An alanine on a helical face of an SCP2 domain-containing protein from Mycobacterium sits at the heart of our target site, with greasy side chains, lysines and arginines nearby. Our binder is a nanobody (VHH) of 112 residues. Every structure and binding effect we discuss comes from prediction, and none from measurement.

The target sequence, possibly one domain of the protein, is: MTQTYPFLSEQWFGAVKDLLADGEPELPEPLRGLVVNVNVTDVGVQTTYRGCWFEPGFSDDAEAALTTTSQLAYDVMIEKNLALGVRAIATGKAKLKGDKTKMMKLRAVRPTAAQEAFEQCVREVTRL

The starting nanobody is: EVQLVESGGGLVQAGGSLRLSCVASGIITDDDMMAWYRQPPGNERDWVATIYRDETYYADSVKGRFTVSRDNAKNTLYLQMNSLEPEDTATYYCWDLLRDIWGQGTLVTVSS

Structure prediction before any mutation:
């Protein structure tokens, strides 16, 4: 029985960490070593995105920063509705700073099977 | 280095129309995300419209009245503004999101 946790809660970050316990999923080369700080303003959460998972807090090593809301982060980064992400940037509902060209190019990167499996596991433990 | 220059601003009566232009000094392609922002007197810049590839996006306050378009052969972005209202009074800026380059702005004043 798979328990779900509220997106961006302490318990949710713990569940993601547990999924990583067997090692990081192998990612396509452009995502390897990606560090993006994500400020989720409506819930006051600061998190780091590392290519297909989230860690609590910001990193000093981030190459980009994203300011967004929890619903938008869930739709784009958990449910993988990438078109909503482009629309959010285009309309100013989300703000991207840092290496914007690299970040926009990442939308064309095909996920590996390992990445897809990991992302599905995260989705299964996530509730909004 | 690419520079953006807006033109077409001026004084217009409420209900009137204006067409703004933003000319880039370098090559602009469909992969560039280009936007119009406006700054009303004494306020922050507000998003107006964006064009990316074949898609256009509009702020609710201008939807149905403003049209963004571009001519890549002329490296020019346009904003057609119809049914202008006094609340549309602002300095209008064009922005290349990926290059993070802003124009100098063109003032639009809508009188009643």
């Amino acid at each position: 029985m798979t328990q779900t946790y509220p997106f961006l809660s302490e318990q949710w970050f713990g569940a993601v960490k547990d999924l990583l316990a067997d090692g990081e999923p192998e990612l396509p080369e452009p995502l390897r070593g990606l560090v993006v700080n994500v400020n989720v303003t409506d819930v006051g959460v600061q998190t780091t995105y590392r290519g297909c998972w989230f860690e609590p807090g910001f990193s000093d090593d981030a190459e980009a920063a994203l300011t967004t809301t929890s619903q938008l982060a869930y739709d784009v980064m958990i449910e993988k509705n990438l078109a909503l992400g482009v629309r959010a940037i285009a309309t100013g509902k989300a703000k991207l700073k840092g290496d914007k060209t690299k970040m926009m190019k990442l939308r064309a990167v095909r996920p590996t099977a390992a990445q897809e499996a990991f992302e599905q596991c995260v989705r299964e433990v996530t509730r909004l | 280095e690419v520079q953006l220059v807006e033109s077409g601003g001026g004084l217009v009566q409420a209900g009137g129309s204006l067409r703004l232009s933003c000319v880039a000094s370098g090559i602009i392609t469909d992969d560039d995300m280009m936007a119009w922002y406006r700054q009303p007197p004494g306020n922050e810049r507000d998003w107006v419209a964006t064009i990316y590839r074949d898609e256009t996006y509009y702020a609710d306050s201008v939807k149905g009245r403003f049209t963004v378009s571009r001519d890549n052969a002329k490296n020019t972005l346009y904003l057609q503004m119809n049914s202008l209202e006094p609340e549309d009074t602002a300095t209008y800026y064009c922005w290349d999101l990926l290059r993070d380059i802003w124009g100098q702005g063109t003032l639009v004043t809508v009188s009643s």

We number sequentially along each chain, without an antibody numbering scheme. That alanine is the target's A90. In the starting model, the binder's M33, T50 and Y57 lie against it, and the binder's W47 and T50 hydrogen-bond to its backbone. Each trial makes one substitution in the best binder so far, which we call the reference.

Suppose we try Y52->T in the binder: is it worth it? Probably not, as binding is predicted to fall sharply. Y52, in CDR2, rests against the target's V86 and M104. With threonine, the model finds no reliable way to dock the nanobody. A short, partly polar side chain presumably cannot cover the hydrophobic surface that the ring covers.

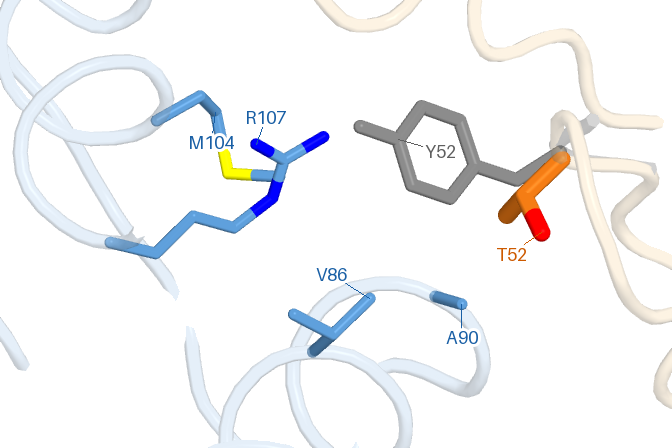
Y52->T laid onto the earlier pose near target V86, A90, M104 and R107, with the old side chain gray, the new one orange and target residues blue. In every panel, a dashed line is a polar contact in that particular model; the discussion ignores those that don't recur across predictions.

Is there any binding penalty from M33->F? Yes, a large one is predicted. M33, in CDR1, nestles against the target's I89 and A90, and the phenylalanine variant has no trustworthy bound arrangement. Both side chains are hydrophobic, so we may suspect shape: methionine bends to fit where a rigid ring cannot.

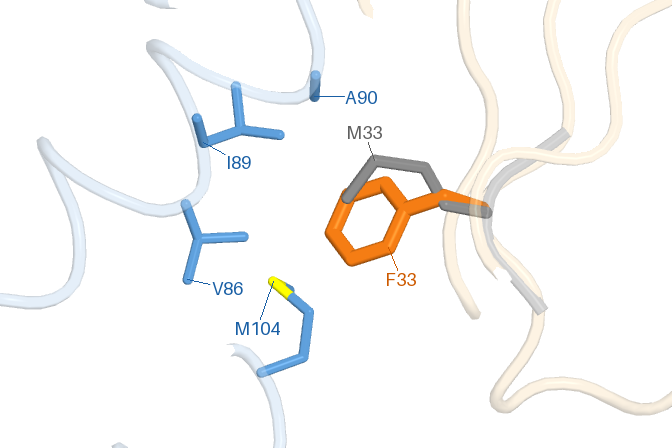
M33->F laid onto the earlier pose near target V86, I89, A90 and M104.

What happens to binding when the nanobody carries Y52->K? It is predicted to deteriorate badly. The tyrosine's contact with the target's V86 and M104 gives way to an uncertain placement of the whole binder. Lysine has length but no flat face, and it would bring a positive charge to a greasy patch near the target's R107.

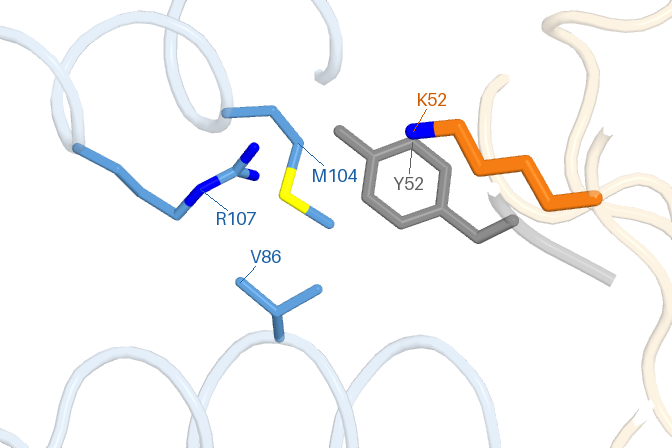
Y52->K with target V86, M104 and R107.

It may sound basic, but what does Y52->M do to affinity? It greatly reduces the predicted affinity, and again no convincing complex emerges. Methionine is uncharged and should suit the target's V86 and M104 chemically. Hydrophobicity alone therefore seems insufficient, and the breadth or stiffness of the ring may matter.

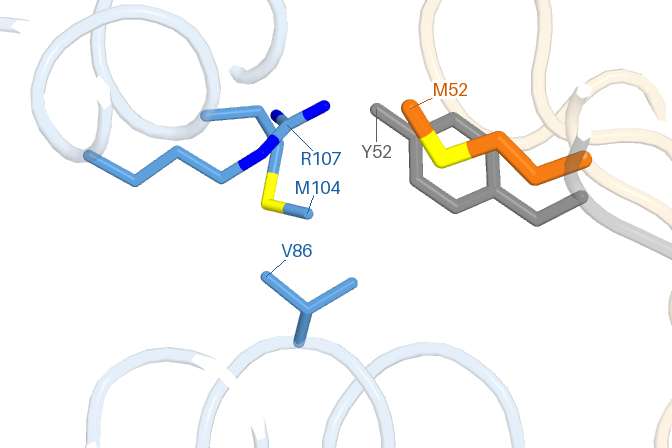
Y52->M with target V86, M104 and R107.

Does R53->E strengthen or weaken the complex? It strengthens it, by prediction. In CDR2, the binder's R53 sits close to the target's R107, positive beside positive. Glutamate forms a salt bridge with that same arginine, and trading repulsion for attraction is the likely source of the gain. The binder's L97 loses its contact with the target's I89, yet the variant comes out ahead and becomes the reference.

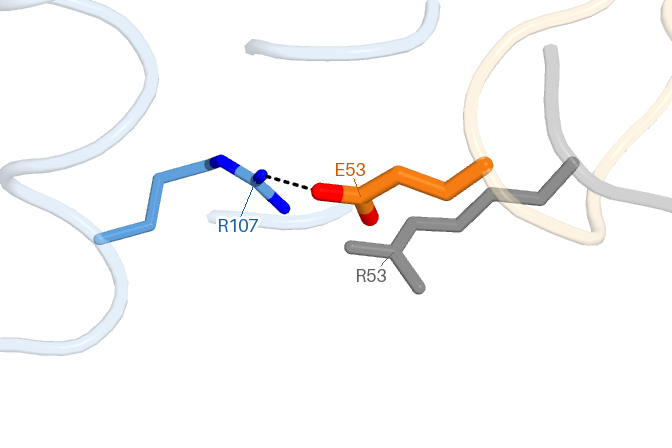
R53->E with target R107.

Following Y52->V, how does the binder compare with this new reference? It is expected to bind far worse. Where tyrosine spans the target's V86 and M104, valine leaves us without a dependable model of the complex. It is hydrophobic but probably too short, and the salt bridge gained next door does not rescue it.

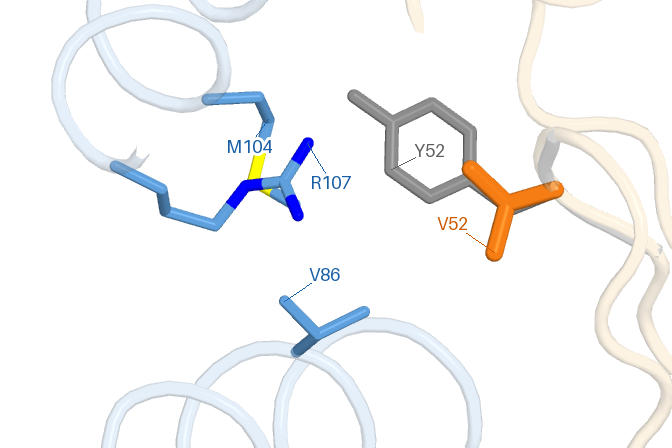
Y52->V laid onto the earlier pose near target V86, M104 and R107.

Would L97->N be worth making? Probably yes, since a gain in binding is predicted. In the reference, this CDR3 leucine no longer leans on the target's I89 and engages the target's K100 only through a backbone hydrogen bond. Asparagine keeps that bond and adds another to K100. An idle greasy side chain seems to have been exchanged for a polar one with a partner. The reference now carries both E53 and N97.

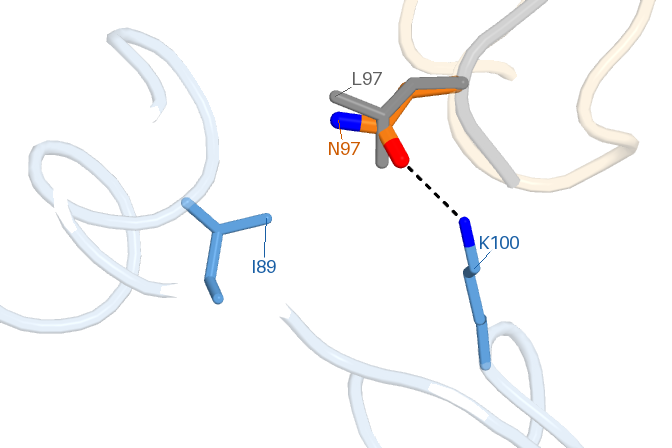
L97->N with target I89 and K100.

Does Y57->F cost us any binding? No penalty is predicted, and no bonus either. This CDR2 tyrosine lies across the target's R87, A90 and T91, and phenylalanine touches the same residues. The ring appears to do the work, with little help from the hydroxyl. The reference keeps Y57.

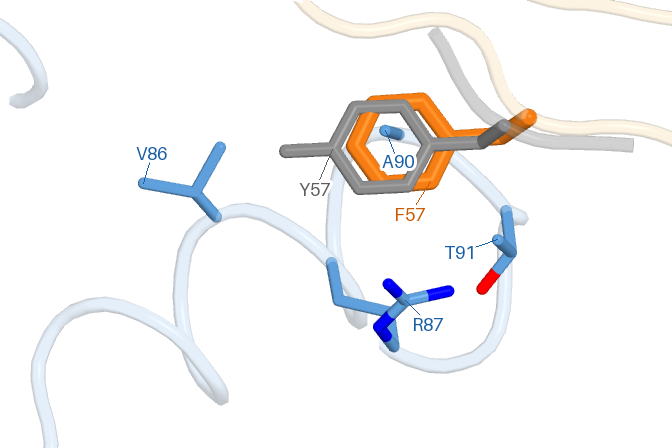
Y57->F with target V86, R87, A90 and T91.

What becomes of binding with M33->I? We expect it to deteriorate severely. Methionine's fit against the target's I89 and A90 is replaced by no credible docking at all. Isoleucine is similar in size and just as greasy, but it branches close to the backbone. Together with phenylalanine, it suggests that this spot needs a slender, flexible chain.

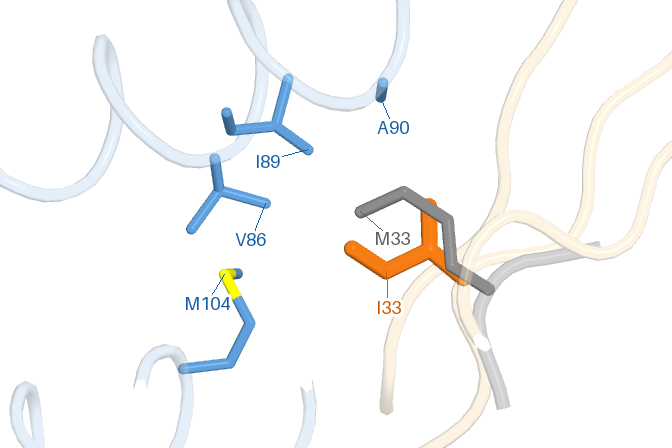
M33->I with target V86, I89, A90 and M104.

In simple terms, what does Y52->F do to affinity? It leaves the predicted affinity about where it is. In the current reference, Y52 hydrogen-bonds to the target's R107 as well as covering V86 and M104. Phenylalanine gives up that bond but lies against all of these residues. We can infer that the aromatic ring is what threonine, lysine, methionine and valine lack, and that the hydroxyl is dispensable. With nothing gained, tyrosine stays.

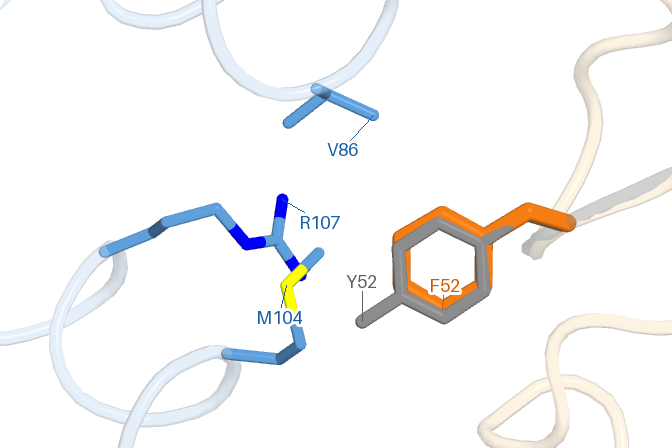
Y52->F with target V86, M104 and R107.

Is the complex stronger or weaker with D100->P? Much weaker, the prediction says. The binder's D100, in CDR3, forms a salt bridge with the target's K100 in the starting design, but only grazes it in the reference. With proline, the binding geometry becomes unreliable. So faint a contact hardly explains the loss; perhaps proline, which restricts the backbone and has no amide hydrogen, distorts the loop.

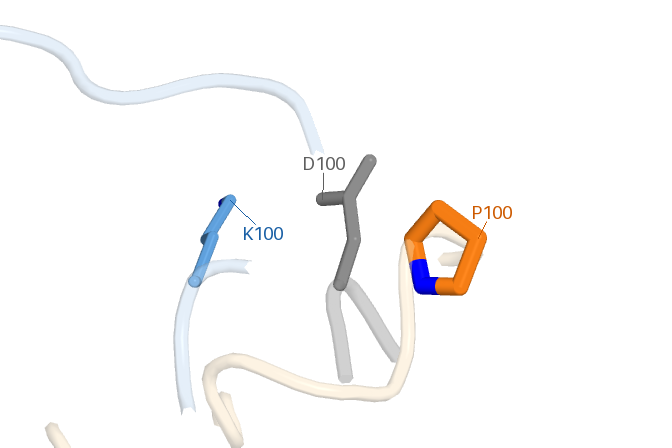
D100->P laid onto the earlier pose near target K100.

How does a binder with L98->D measure up to the reference? Its predicted binding is far worse. L98, in CDR3, presses against the target's K100 and M104. Aspartate still touches K100, but forms no salt bridge and loses M104. An acid beside a lysine sounds attractive, yet this position seems to need nonpolar contact with the methionine and the lysine's hydrocarbon stem.

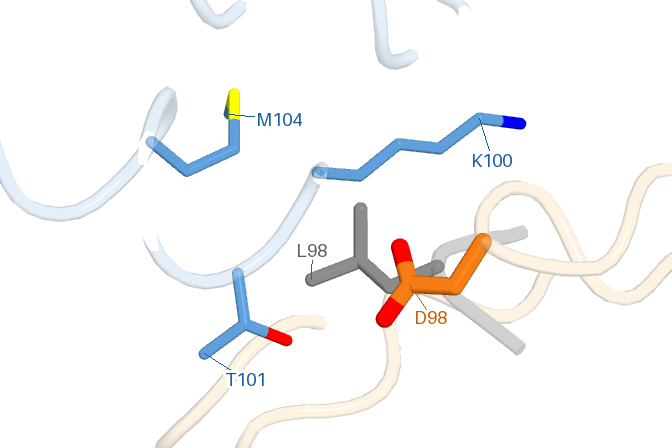
L98->D with target K100, T101 and M104.

Is M33->F worth it now that E53 and N97 are in place? Probably not, for a steep fall in binding is predicted here too. Methionine still meets the target's I89 and A90, and phenylalanine again yields no settled complex. The gains elsewhere apparently do nothing to accommodate a ring.

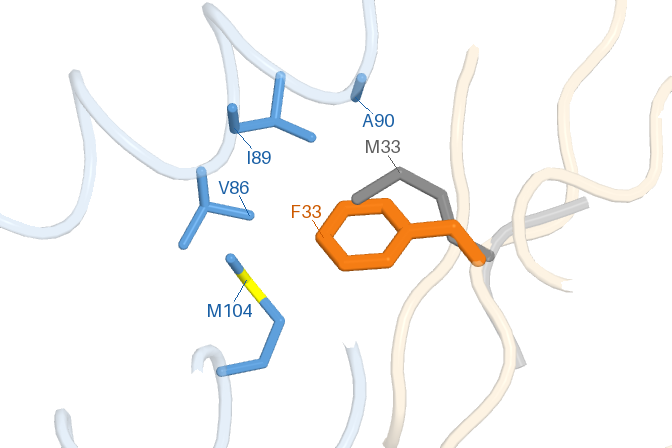
M33->F with target V86, I89, A90 and M104.

Do we pay a binding penalty for Y52->P? Yes, a heavy one, as modelled. Tyrosine covers the target's V86 and M104 and bonds to R107, whereas the proline variant cannot be placed with confidence. Proline's ring is small, nonaromatic and tied to the backbone, so it probably lacks the reach and may also bend CDR2.

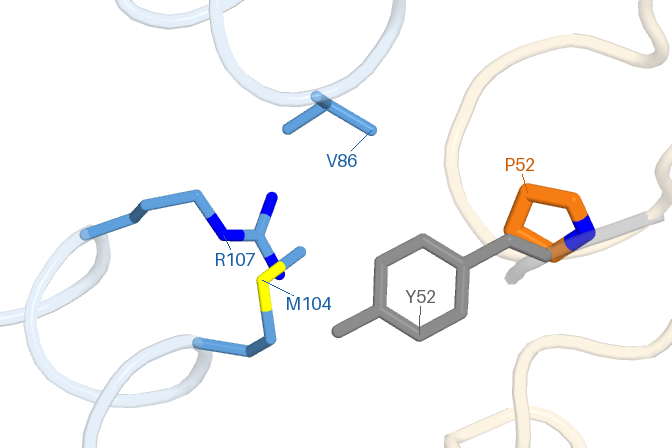
Y52->P laid onto the earlier pose near target V86, M104 and R107.

What happens to binding if we bring Y52->V into the reference that includes N97? The prediction is again a steep decline. Valine removes the side chain that meets the target's V86, M104 and R107, and no clear docking results. The extra hydrogen bond in CDR3 seems unable to make up for the missing aromatic ring.

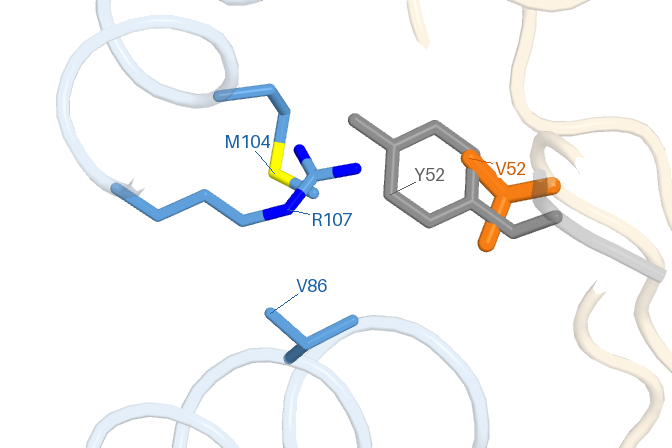
Y52->V with target V86, M104 and R107.

Here is a plain question: what does M33->G do to affinity? It lowers the computed affinity drastically. Glycine has no side chain to offer the target's I89 and A90, and the model cannot settle on a bound position. Since a ring, a branched chain and an empty space all fare badly, methionine probably fills this gap in a rather specific way.

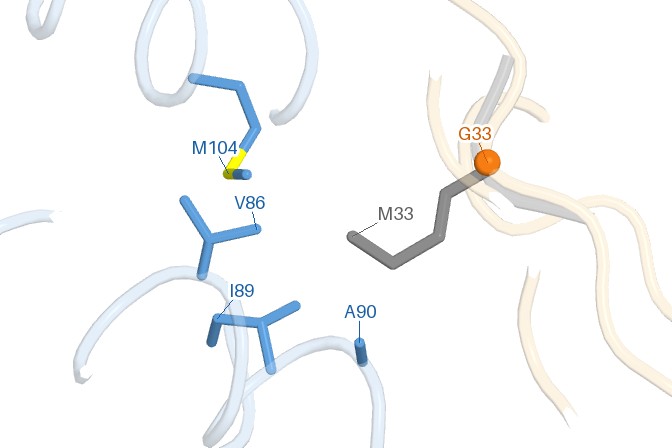
M33->G laid onto the earlier pose near target V86, I89, A90 and M104.

Does D31->V strengthen the complex or weaken it? It is predicted to do neither. In the reference, this CDR1 aspartate forms a salt bridge with the target's K105, while valine makes no lasting contact. The bridge may be worth little because water competes for exposed charges. Notice that a salt bridge in a model need not carry much weight. We keep D31.

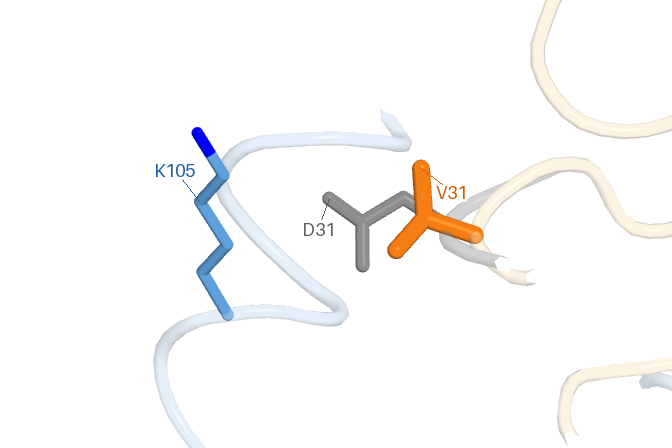
D31->V with target K105.

After T50->Y, where does the binder stand against the reference? It is predicted to bind worse. T50, in CDR2, touches the target's A90 and hydrogen-bonds to its backbone. Tyrosine loses that bond and spreads over the target's V86, R87 and A90.

The effects travel, too. The binder's Y37 gains hydrogen bonds to the backbone of the target's A90 and T91, and the binder's W95 comes against A90. Meanwhile, the binder's W47 loses its bond to A90, Y52 its bond to R107, and Y57 its contact with A90. The larger side chain appears to shift the interface, and the new contacts do not repay the old.

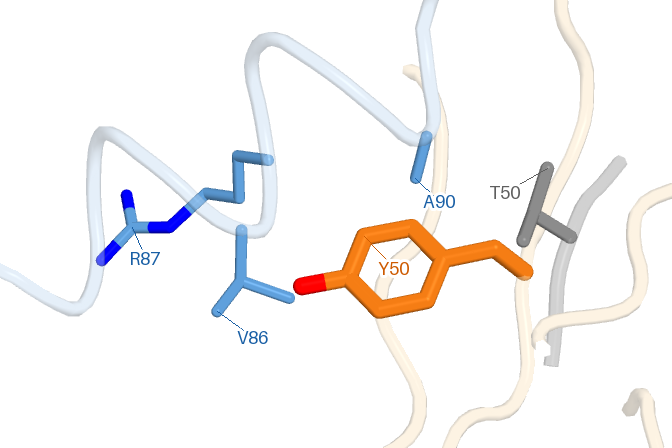
T50->Y with target V86, R87 and A90.

And is T50->W worth making? Probably not, with binding predicted to drop a long way. Tryptophan removes threonine's hydroxyl from beside the target's A90 backbone, and no believable complex is found. Tyrosine seems to fit only by rearranging its neighbours, and this still larger ring system may not fit at all.

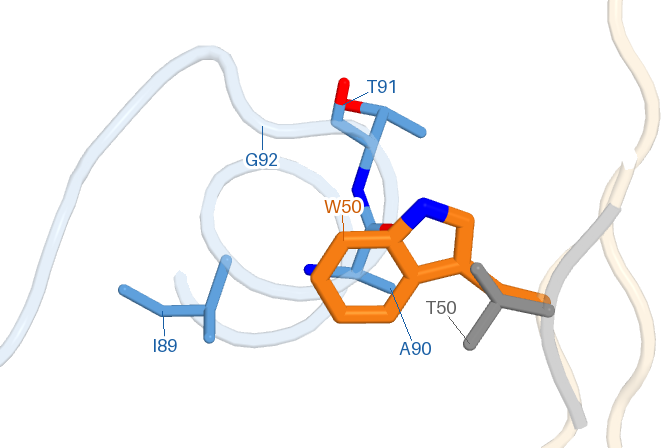
T50->W laid onto the earlier pose near target I89, A90, T91 and G92.

Our best design, then, carries R53->E and L97->N. It is predicted to bind far better than the starting nanobody, although confidence in its modelled interface is only moderate.

Its sequence is: EVQLVESGGGLVQAGGSLRLSCVASGIITDDDMMAWYRQPPGNERDWVATIYEDETYYADSVKGRFTVSRDNAKNTLYLQMNSLEPEDTATYYCWDNLRDIWGQGTLVTVSS

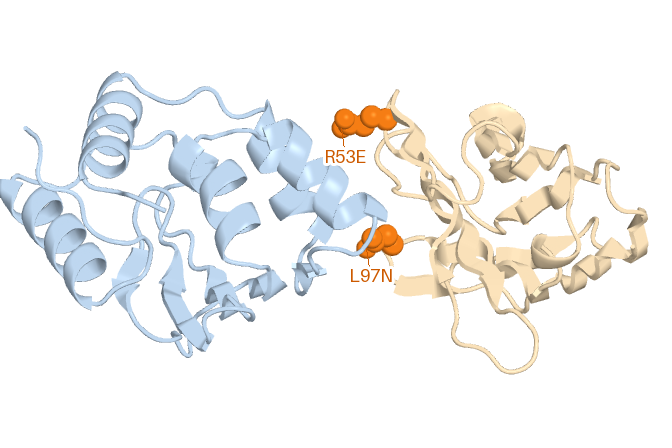
The whole final complex, with the target pale blue, the binder pale orange and the substituted side chains, E53 and N97, as orange spheres.

So what does this target want from a binder? The predictions favor a close fit around its A90 and the neighbouring hydrophobic surface. That means methionine at binder position 33 against I89 and A90, and an aromatic ring, tyrosine or phenylalanine, at 52 over V86 and M104. Either ring also serves at 57, along R87, A90 and T91. Leucine at 98 covers K100 and M104. A small hydrogen-bonding threonine at 50 meets the A90 backbone, as does the framework's W47, which no trial varies.

Around that core, the predictions favor polar partners for the target's positive charges: glutamate at 53 for R107 and asparagine at 97 for K100. The acid at 31, opposite K105, appears optional. They argue against a positive charge at 53, nonaromatic residues at 52, rings, branching or glycine at 33, bulky aromatics at 50, aspartate at 98 and proline at 100.